Designing a nanobody against a Hymenobacteraceae thiol-disulfide isomerase or thioredoxin

Target sequence, possibly one domain of the protein: MTITESNDNDLRRLIFEKEKVVVKFVEEACPVCKTLAPAFARFSADPTFSDITFVRMNASENPVSSKEVKMTGTPFFAIYRNGTLVDCGIISTEAGLEELLLRLK

Starting nanobody, numbered sequentially along the chain: EVQLVESGGGLVQPGGSLRLSCAASGFTLSDFNMSWVRQAPGKGLEWIGEIFTDGEIFYNPSLKSLVTISRDNSKNTLYLQMNSLRAEDTATYYCTALSFDEGGGGGFKLYWGQGTTVTVSS

Structure prediction before any mutation:
Amino acid sequence: MTITESNDNDLRRLIFEKEKVVVKFVEEACPVCKTLAPAFARFSADPTFSDITFVRMNASENPVSSKEVKMTGTPFFAIYRNGTLVDCGIISTEAGLEELLLRLK
Amino acid sequence: EVQLVESGGGLVQPGGSLRLSCAASGFTLSDFNMSWVRQAPGKGLEWIGEIFTDGEIFYNPSLKSLVTISRDNSKNTLYLQMNSLRAEDTATYYCTALSFDEGGGGGFKLYWGQGTTVTVSS
């Protein structure tokens, strides 16, 4: 499967083991998160982004990671390259998500 | 220049205790989220825990009973107290500092120390 579910204890291992990682933080009551889920899944299978590891995390169940990126709402995205957080923010559109992924390339 | 220098590692017998230090220079340690991670020989990184700028501390649940993170702001130093050490705790231990640059185009910066090695052996 192309999208990995992660948590506060495992995320640091993933971002150090994989060269390029995008993390989608979601909450249960988040309509935009649900609207973006098909696009996130489609990008995870897109050959253009085959070198990127796609990760999903529940924000409320993972307070360490949420606090670390200073999350202000959902859906929140963070991109990591070689263990370093490159960029993060709320993204509510498919075009915005694609732009973030291209910045990781 | 930001630097993190770990110290306090060495050889310790099983069941022993050890306190590691991470001396920070070039920045005020309490302004950064500070963490400890370790890497056993031939294995991946394992997150130990993190102290946030507001003083809140989170631990890896599998290690929570063995470790205590603290900081001494007057010495600009982060500490990791480890107790009841076992052979599987043999690893290189690193401290890290994460700063958030809201105005920078490069995003967050993650700083690493050089590591200090702990060997638990009878």

All structures here come from models, and the effects on binding are predicted from those models rather than measured.

1. What happens with Asp54Glu, which lengthens a nanobody CDR2 residue that forms a salt bridge with target Lys67? Computed binding goes down, and the starting sequence remains the working design. The candidate cannot be placed reliably on the target. Since the charge is unchanged, the shorter reach of aspartate may be what suits this spot.

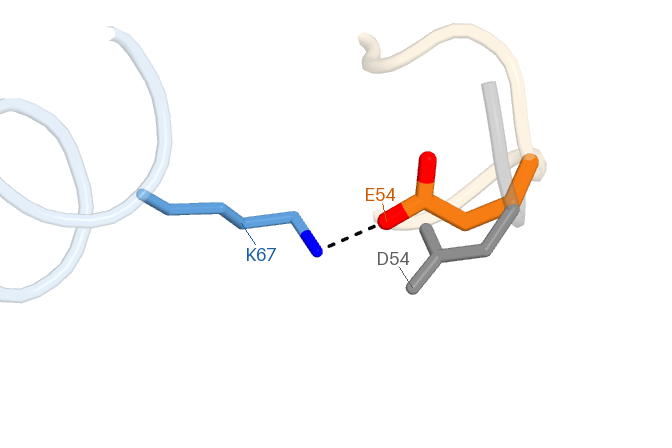
Asp54Glu beside target Lys67, with the old side chain in gray, the new one in orange and the target in blue. Here and below, any dashes link polar atoms that lie close in one sampled model; a bond that most other predictions lack is treated as absent in the text.

2. Can Asp54Tyr trade that same salt bridge to target Lys67 for an aromatic ring? This candidate is a far poorer predicted binder, and its placement is uncertain. Tyrosine is both bulky and neutral, which may be why it costs more than the charge-preserving glutamate.

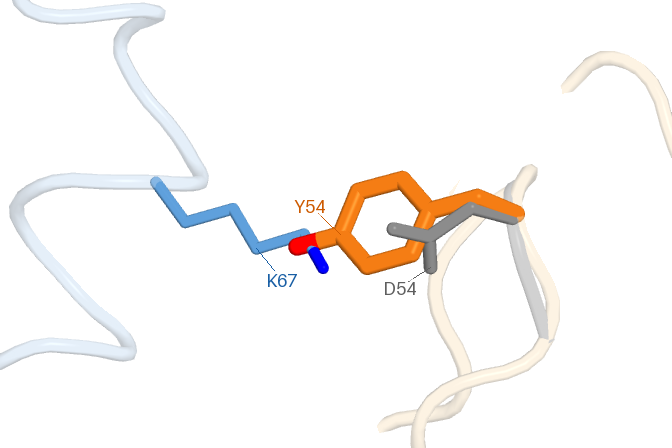
Asp54Tyr laid onto the working design's pose, near target Lys67.

3. How does Glu50Asp fare, shortening a CDR2 acid that pairs with target Arg12 but also lies near the like charge of target Glu68? It is markedly inferior by the score. No dependable pose emerges, though a plausible reading is that reaching the arginine takes the full length of glutamate.

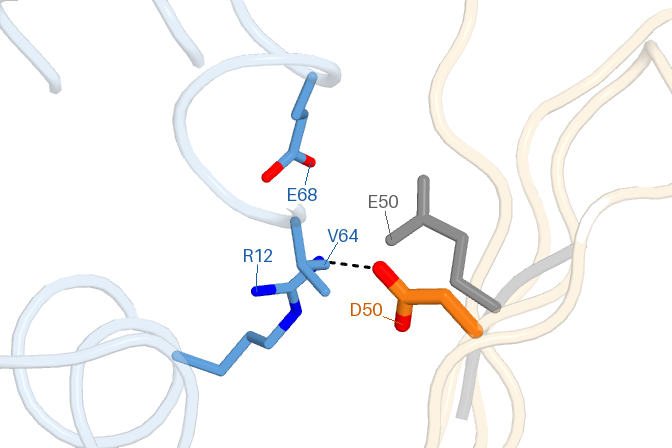
Glu50Asp with target Arg12, Val64 and Glu68.

4. What does Phe52Asn do, putting a small amide where a CDR2 ring rests against target Val64, Lys67 and Glu68? Computed binding falls steeply, and the model settles on no clear arrangement. Asparagine probably cannot replace the ring's broad contact with the valine and the hydrocarbon stems of the two charged residues.

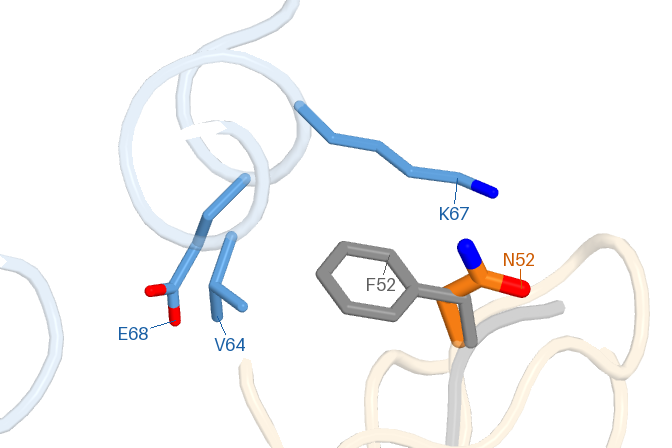
Phe52Asn overlaid on the earlier pose, with target Val64, Lys67 and Glu68.

5. What of Glu56Tyr, at the other CDR2 acid that forms a salt bridge with target Lys67? The result is a poorer predicted binder with no trustworthy pose. Removing a negative charge next to the lysine is the likely cost.

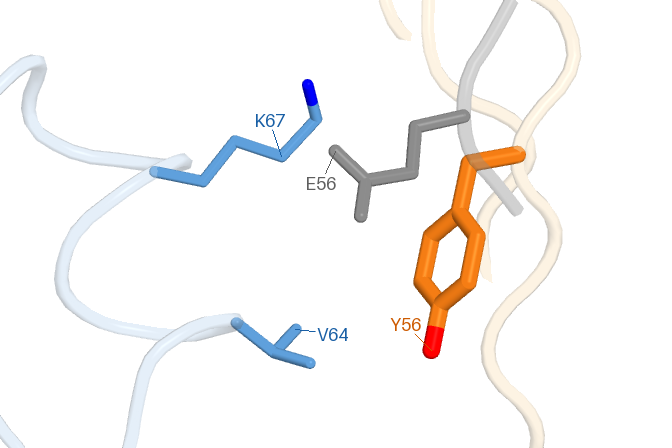
Glu56Tyr near target Val64 and Lys67.

6. Does Phe52Trp, which enlarges the ring lying on target Val64, Lys67 and Glu68, suit that patch? By the score it is far inferior. Its contacts cannot be read with confidence, but aromatic character alone appears insufficient, so the size and shape of phenylalanine may matter.

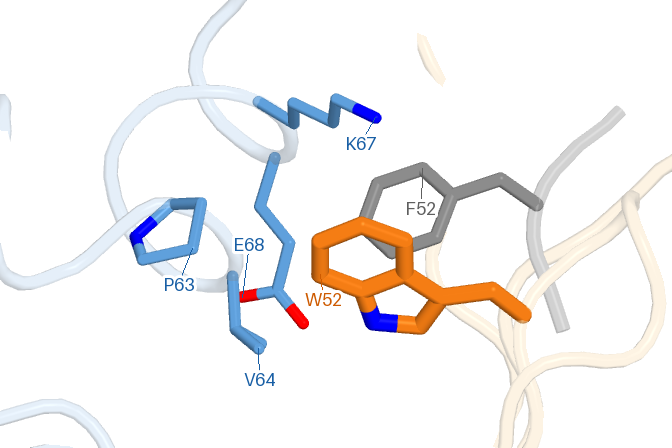
Phe52Trp among target Pro63, Val64, Lys67 and Glu68.

7. What follows from Leu110Phe in CDR3, where the leucine leans on target Phe16? Computed binding holds about level, and the swap is not kept. The new ring only grazes target Ile15, Glu68 and Gly83, so its extra surface seems to find little to grip.

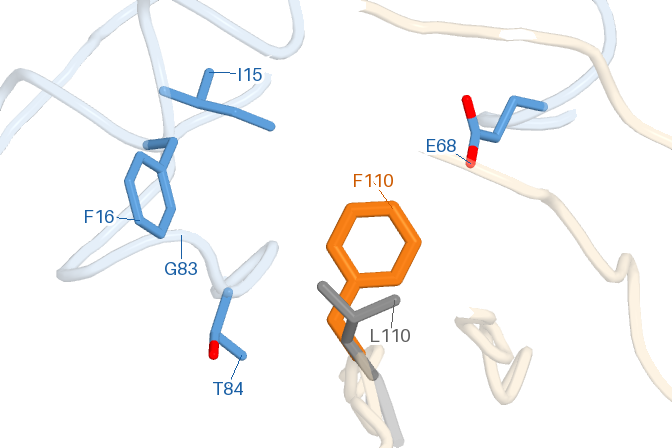
Leu110Phe with target Ile15, Phe16, Glu68, Gly83 and Thr84.

8. Can a flexible chain, through Phe58Met, stand in for the CDR2 ring that covers target Pro63 and Val64? In this design it makes a much poorer predicted binder, with no well-defined placement. The flat, rigid ring may help hold the starting pose against these two residues.

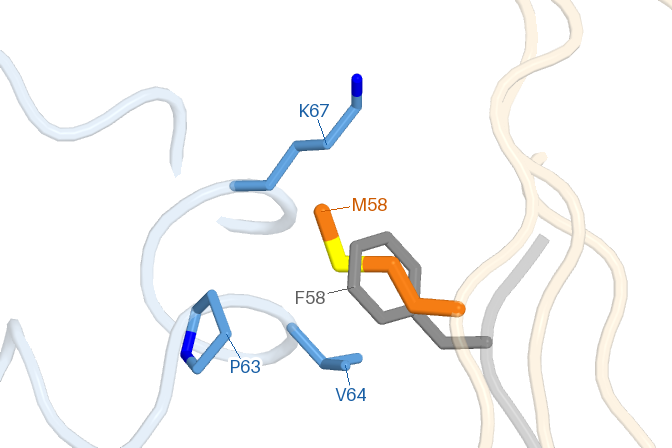
Phe58Met beside target Pro63, Val64 and Lys67.

9. How about Phe52Thr, a short, branched replacement for the ring against target Val64, Lys67 and Glu68? Computed binding drops sharply, and the pose is unresolved. With two smaller side chains and one larger all faring badly, phenylalanine looks closely matched to this site.

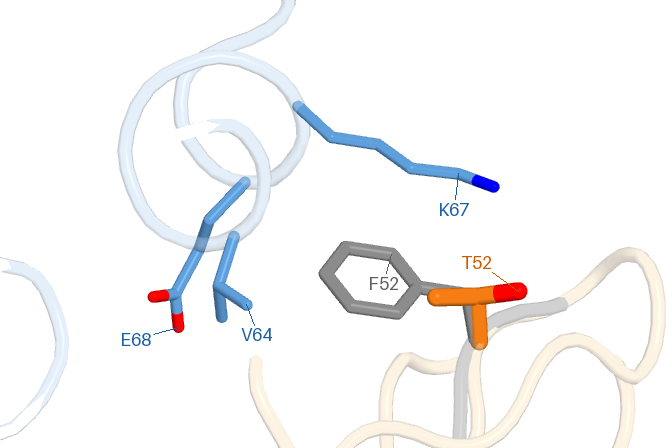
Phe52Thr superimposed on the working design's pose, with target Val64, Lys67 and Glu68.

10. What does Leu110Trp bring in place of the CDR3 leucine's contact with target Phe16? The candidate is roughly equal by the score, so leucine stays. Tryptophan lies against target Arg12, while nanobody Leu45 gains contact with target Arg13 and nanobody Glu50 with target Glu68. These additions may merely offset the contact given up.

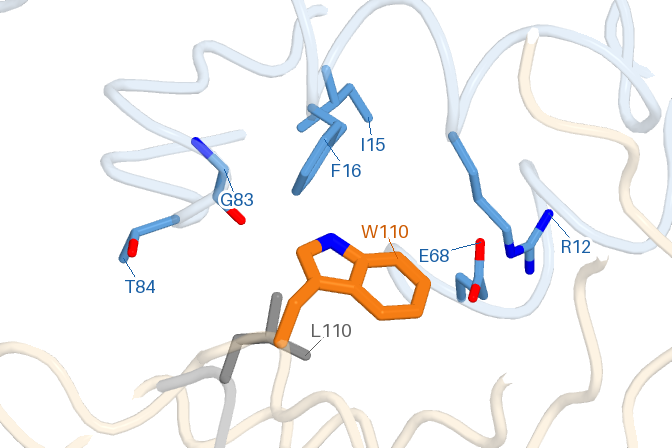
Leu110Trp with nearby target residues, including Arg12, Phe16 and Glu68.

11. Where does Glu56Ile lead, exchanging the salt bridge to target Lys67 for a hydrophobic side chain? It leads to lower computed binding and an uncertain pose. Isoleucine and tyrosine differ in shape but both lack the charge, which suggests that the acid is what counts here.

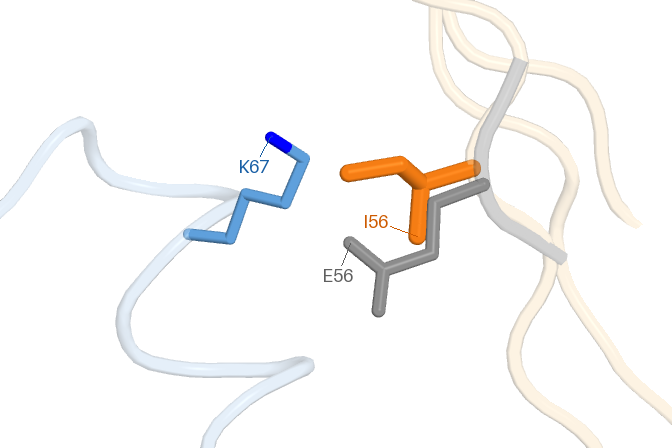
Glu56Ile next to target Lys67.

12. What if Leu110Gln puts a polar amide where the leucine meets target Phe16? Computed binding goes up greatly, and this candidate becomes the working design. Gln110 sits against target Thr84 and Leu85 and hydrogen bonds to the Leu85 backbone. The pose shifts: CDR1 Asn33 now touches and hydrogen bonds to target Glu68, and CDR1 Ser35 meets target Phe16. Nanobody Leu45, Trp47 and Phe52 lose contact with target Phe16, Val64 and Lys67, respectively. The amide probably anchors the new pose on the target strand, through a bond that none of the earlier side chains at this position makes.

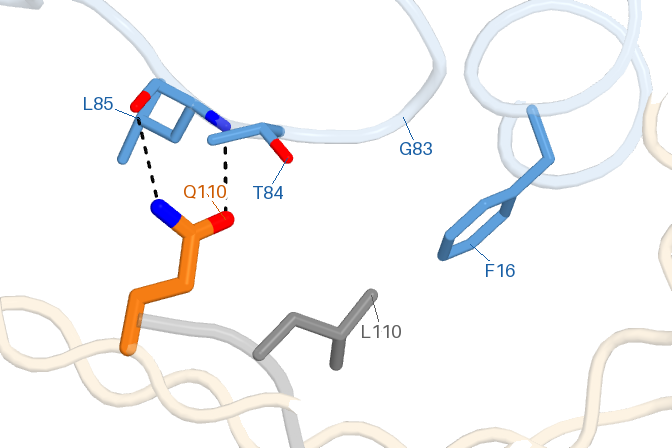
Leu110Gln with target Phe16, Gly83, Thr84 and Leu85.

13. How does the design respond to Gln110Ile, which replaces the amide resting on target Thr84 and bonded to Leu85? It becomes a far poorer predicted binder, so glutamine stays. Isoleucine only brushes target Gly83, and the pose shifts again, losing the new CDR1 contacts and regaining the older ones of nanobody Leu45, Trp47 and Phe52. This supports the idea that the backbone hydrogen bond sets the pose.

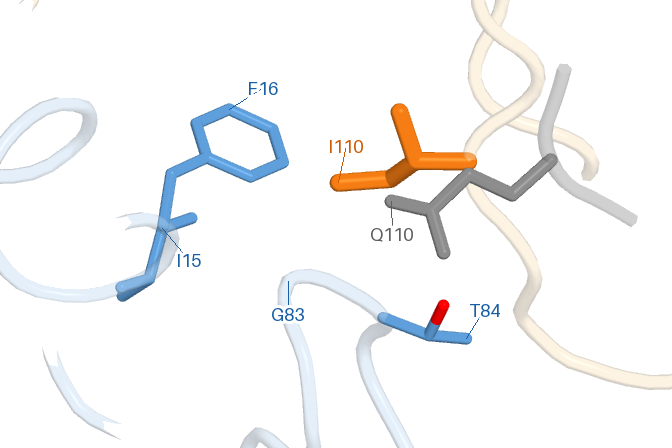
Gln110Ile, with the earlier nanobody laid onto the new pose, near target Ile15, Phe16, Gly83 and Thr84.

14. What is the effect of Phe58Ser, now that this CDR2 ring lies on target Asp8, Asn9 and Val64? Computed binding is essentially unchanged, and the swap is not adopted. Serine scarcely reaches target Asp8, and nanobody Asn33 loses its hydrogen bond to target Glu68. The ring apparently contributes little in the shifted pose.

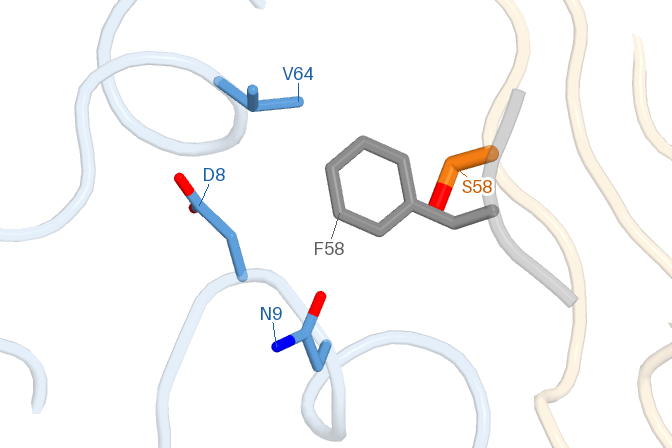
Phe58Ser with target Asp8, Asn9 and Val64.

15. And Phe58Met, replacing that same ring on target Asp8, Asn9 and Val64, this time with Gln110 present? The candidate is a better predicted binder, and the working design becomes Phe58Met/Leu110Gln. Methionine keeps contact with target Asp8 and Val64, perhaps fitting between them more easily than a rigid ring while reaching further than serine. The same swap was very costly in the starting design, so its value seems to depend on the pose.

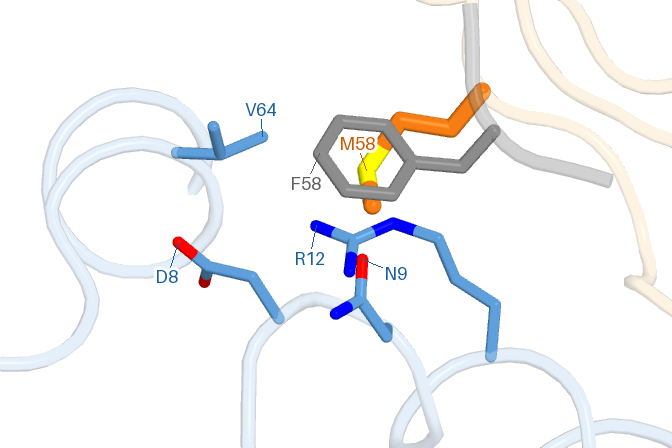
Phe58Met with target Asp8, Asn9, Arg12 and Val64.

16. What comes of Phe108Tyr, adding a hydroxyl to the CDR3 ring that sits on target Leu85 and Val86? It is inferior by the score and is set aside. Tyrosine still touches Leu85 and hydrogen bonds to the Val86 backbone. However, nanobody Phe52 and Leu98 part from target Arg12 and Leu85, respectively, and nanobody Glu102 loses its salt bridge to target Lys70. Accommodating the new bond may cost more elsewhere than it returns.

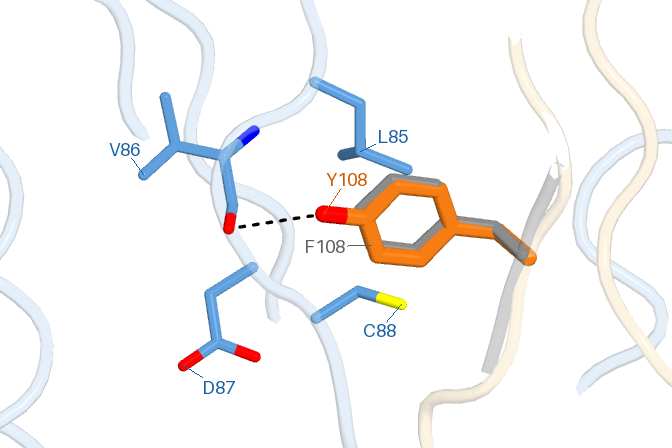
Phe108Tyr along target Leu85, Val86, Asp87 and Cys88.

17. Does Leu29Ile matter, at a CDR1 position with no consistent target contact? Computed binding stays about the same, and leucine is retained. Isoleucine makes no lasting contact either, as might be expected of a conservative swap away from the interface.

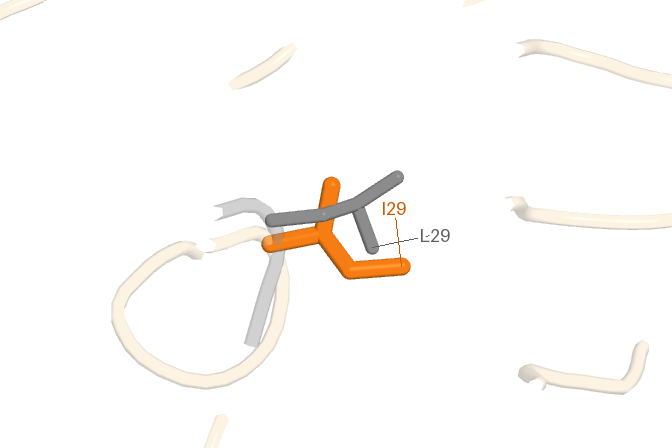
Leu29Ile, with no target residue close enough to be drawn.

18. What happens when Leu98Phe enlarges a CDR3 side chain nestled against target Leu85? Computed binding goes down a long way. Phenylalanine still meets Leu85, but nanobody Asn33 and Phe100 come away from target Glu68, and nanobody Phe52 from target Arg12. The larger ring may wedge the neighbouring surfaces apart.

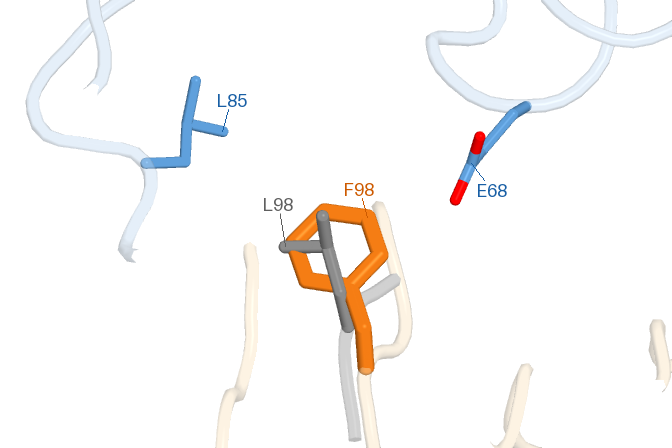
Leu98Phe with target Glu68 and Leu85.

19. How does Asn33Ser compare, shortening the CDR1 residue that touches target Glu68? The two designs are about even by the score, and asparagine stays. Serine hydrogen bonds to Glu68, so one modest interaction seems to substitute for another.

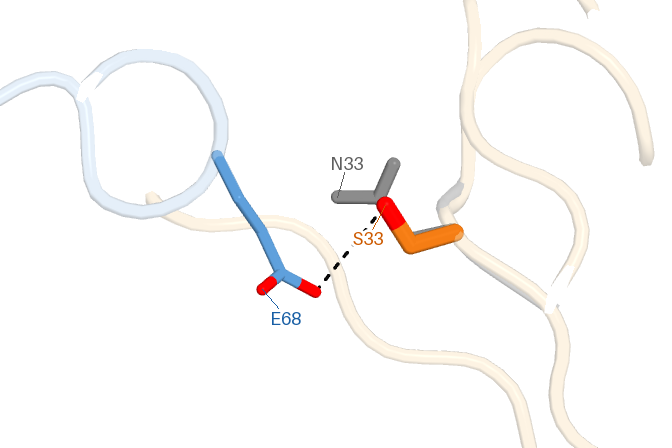
Asn33Ser beside target Glu68.

The best design overall is Phe58Met/Leu110Gln, a far better predicted binder than the start, with a confidently modelled interface: EVQLVESGGGLVQPGGSLRLSCAASGFTLSDFNMSWVRQAPGKGLEWIGEIFTDGEIMYNPSLKSLVTISRDNSKNTLYLQMNSLRAEDTATYYCTALSFDEGGGGGFKQYWGQGTTVTVSS

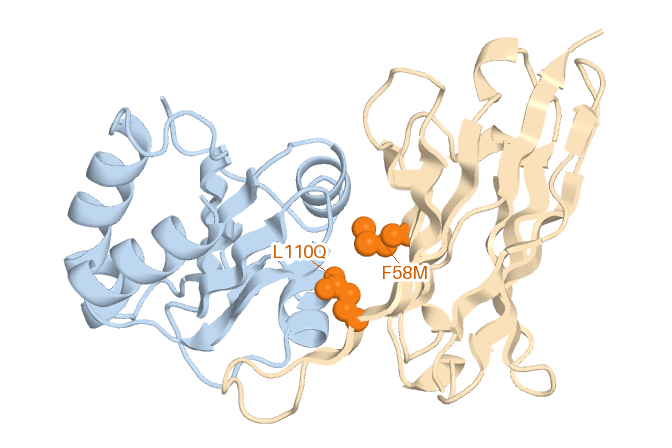
The final complex, with the target in pale blue, the nanobody in pale orange and the changed side chains Met58 and Gln110 as orange spheres.

Along the target strand containing Thr84, Leu85 and Val86, the predictions favor a backbone hydrogen bond flanked by hydrophobic contacts. Nanobody Gln110 supplies the bond, and none of the aliphatic or aromatic residues tried there matches it. Nanobody Leu98, Phe100 and Phe108 gather around target Leu85, where a ring at position 98 or a hydroxyl at 108 lowers computed binding. In the final model, nanobody Glu102 also pairs with target Lys70, and nanobody Ser35, Val37, Trp47 and Trp112 surround target Phe16, though no swap tests these residues or Phe100.

Against the target's helices, the predictions favor CDR2 acids of particular lengths, Glu50 for target Arg12 and Asp54 for target Lys67, along with Phe52 over target Val64 and Glu68. These preferences were tested only in the starting design, as was that for Glu56, whose salt bridge is absent from the final interface. At nanobody position 58, methionine is favored only once Gln110 is present. The swaps to avoid, by these predictions, are those that neutralize or resize the paired acids, replace Phe52, or add bulk at positions 98 and 108 at the expense of neighbouring contacts.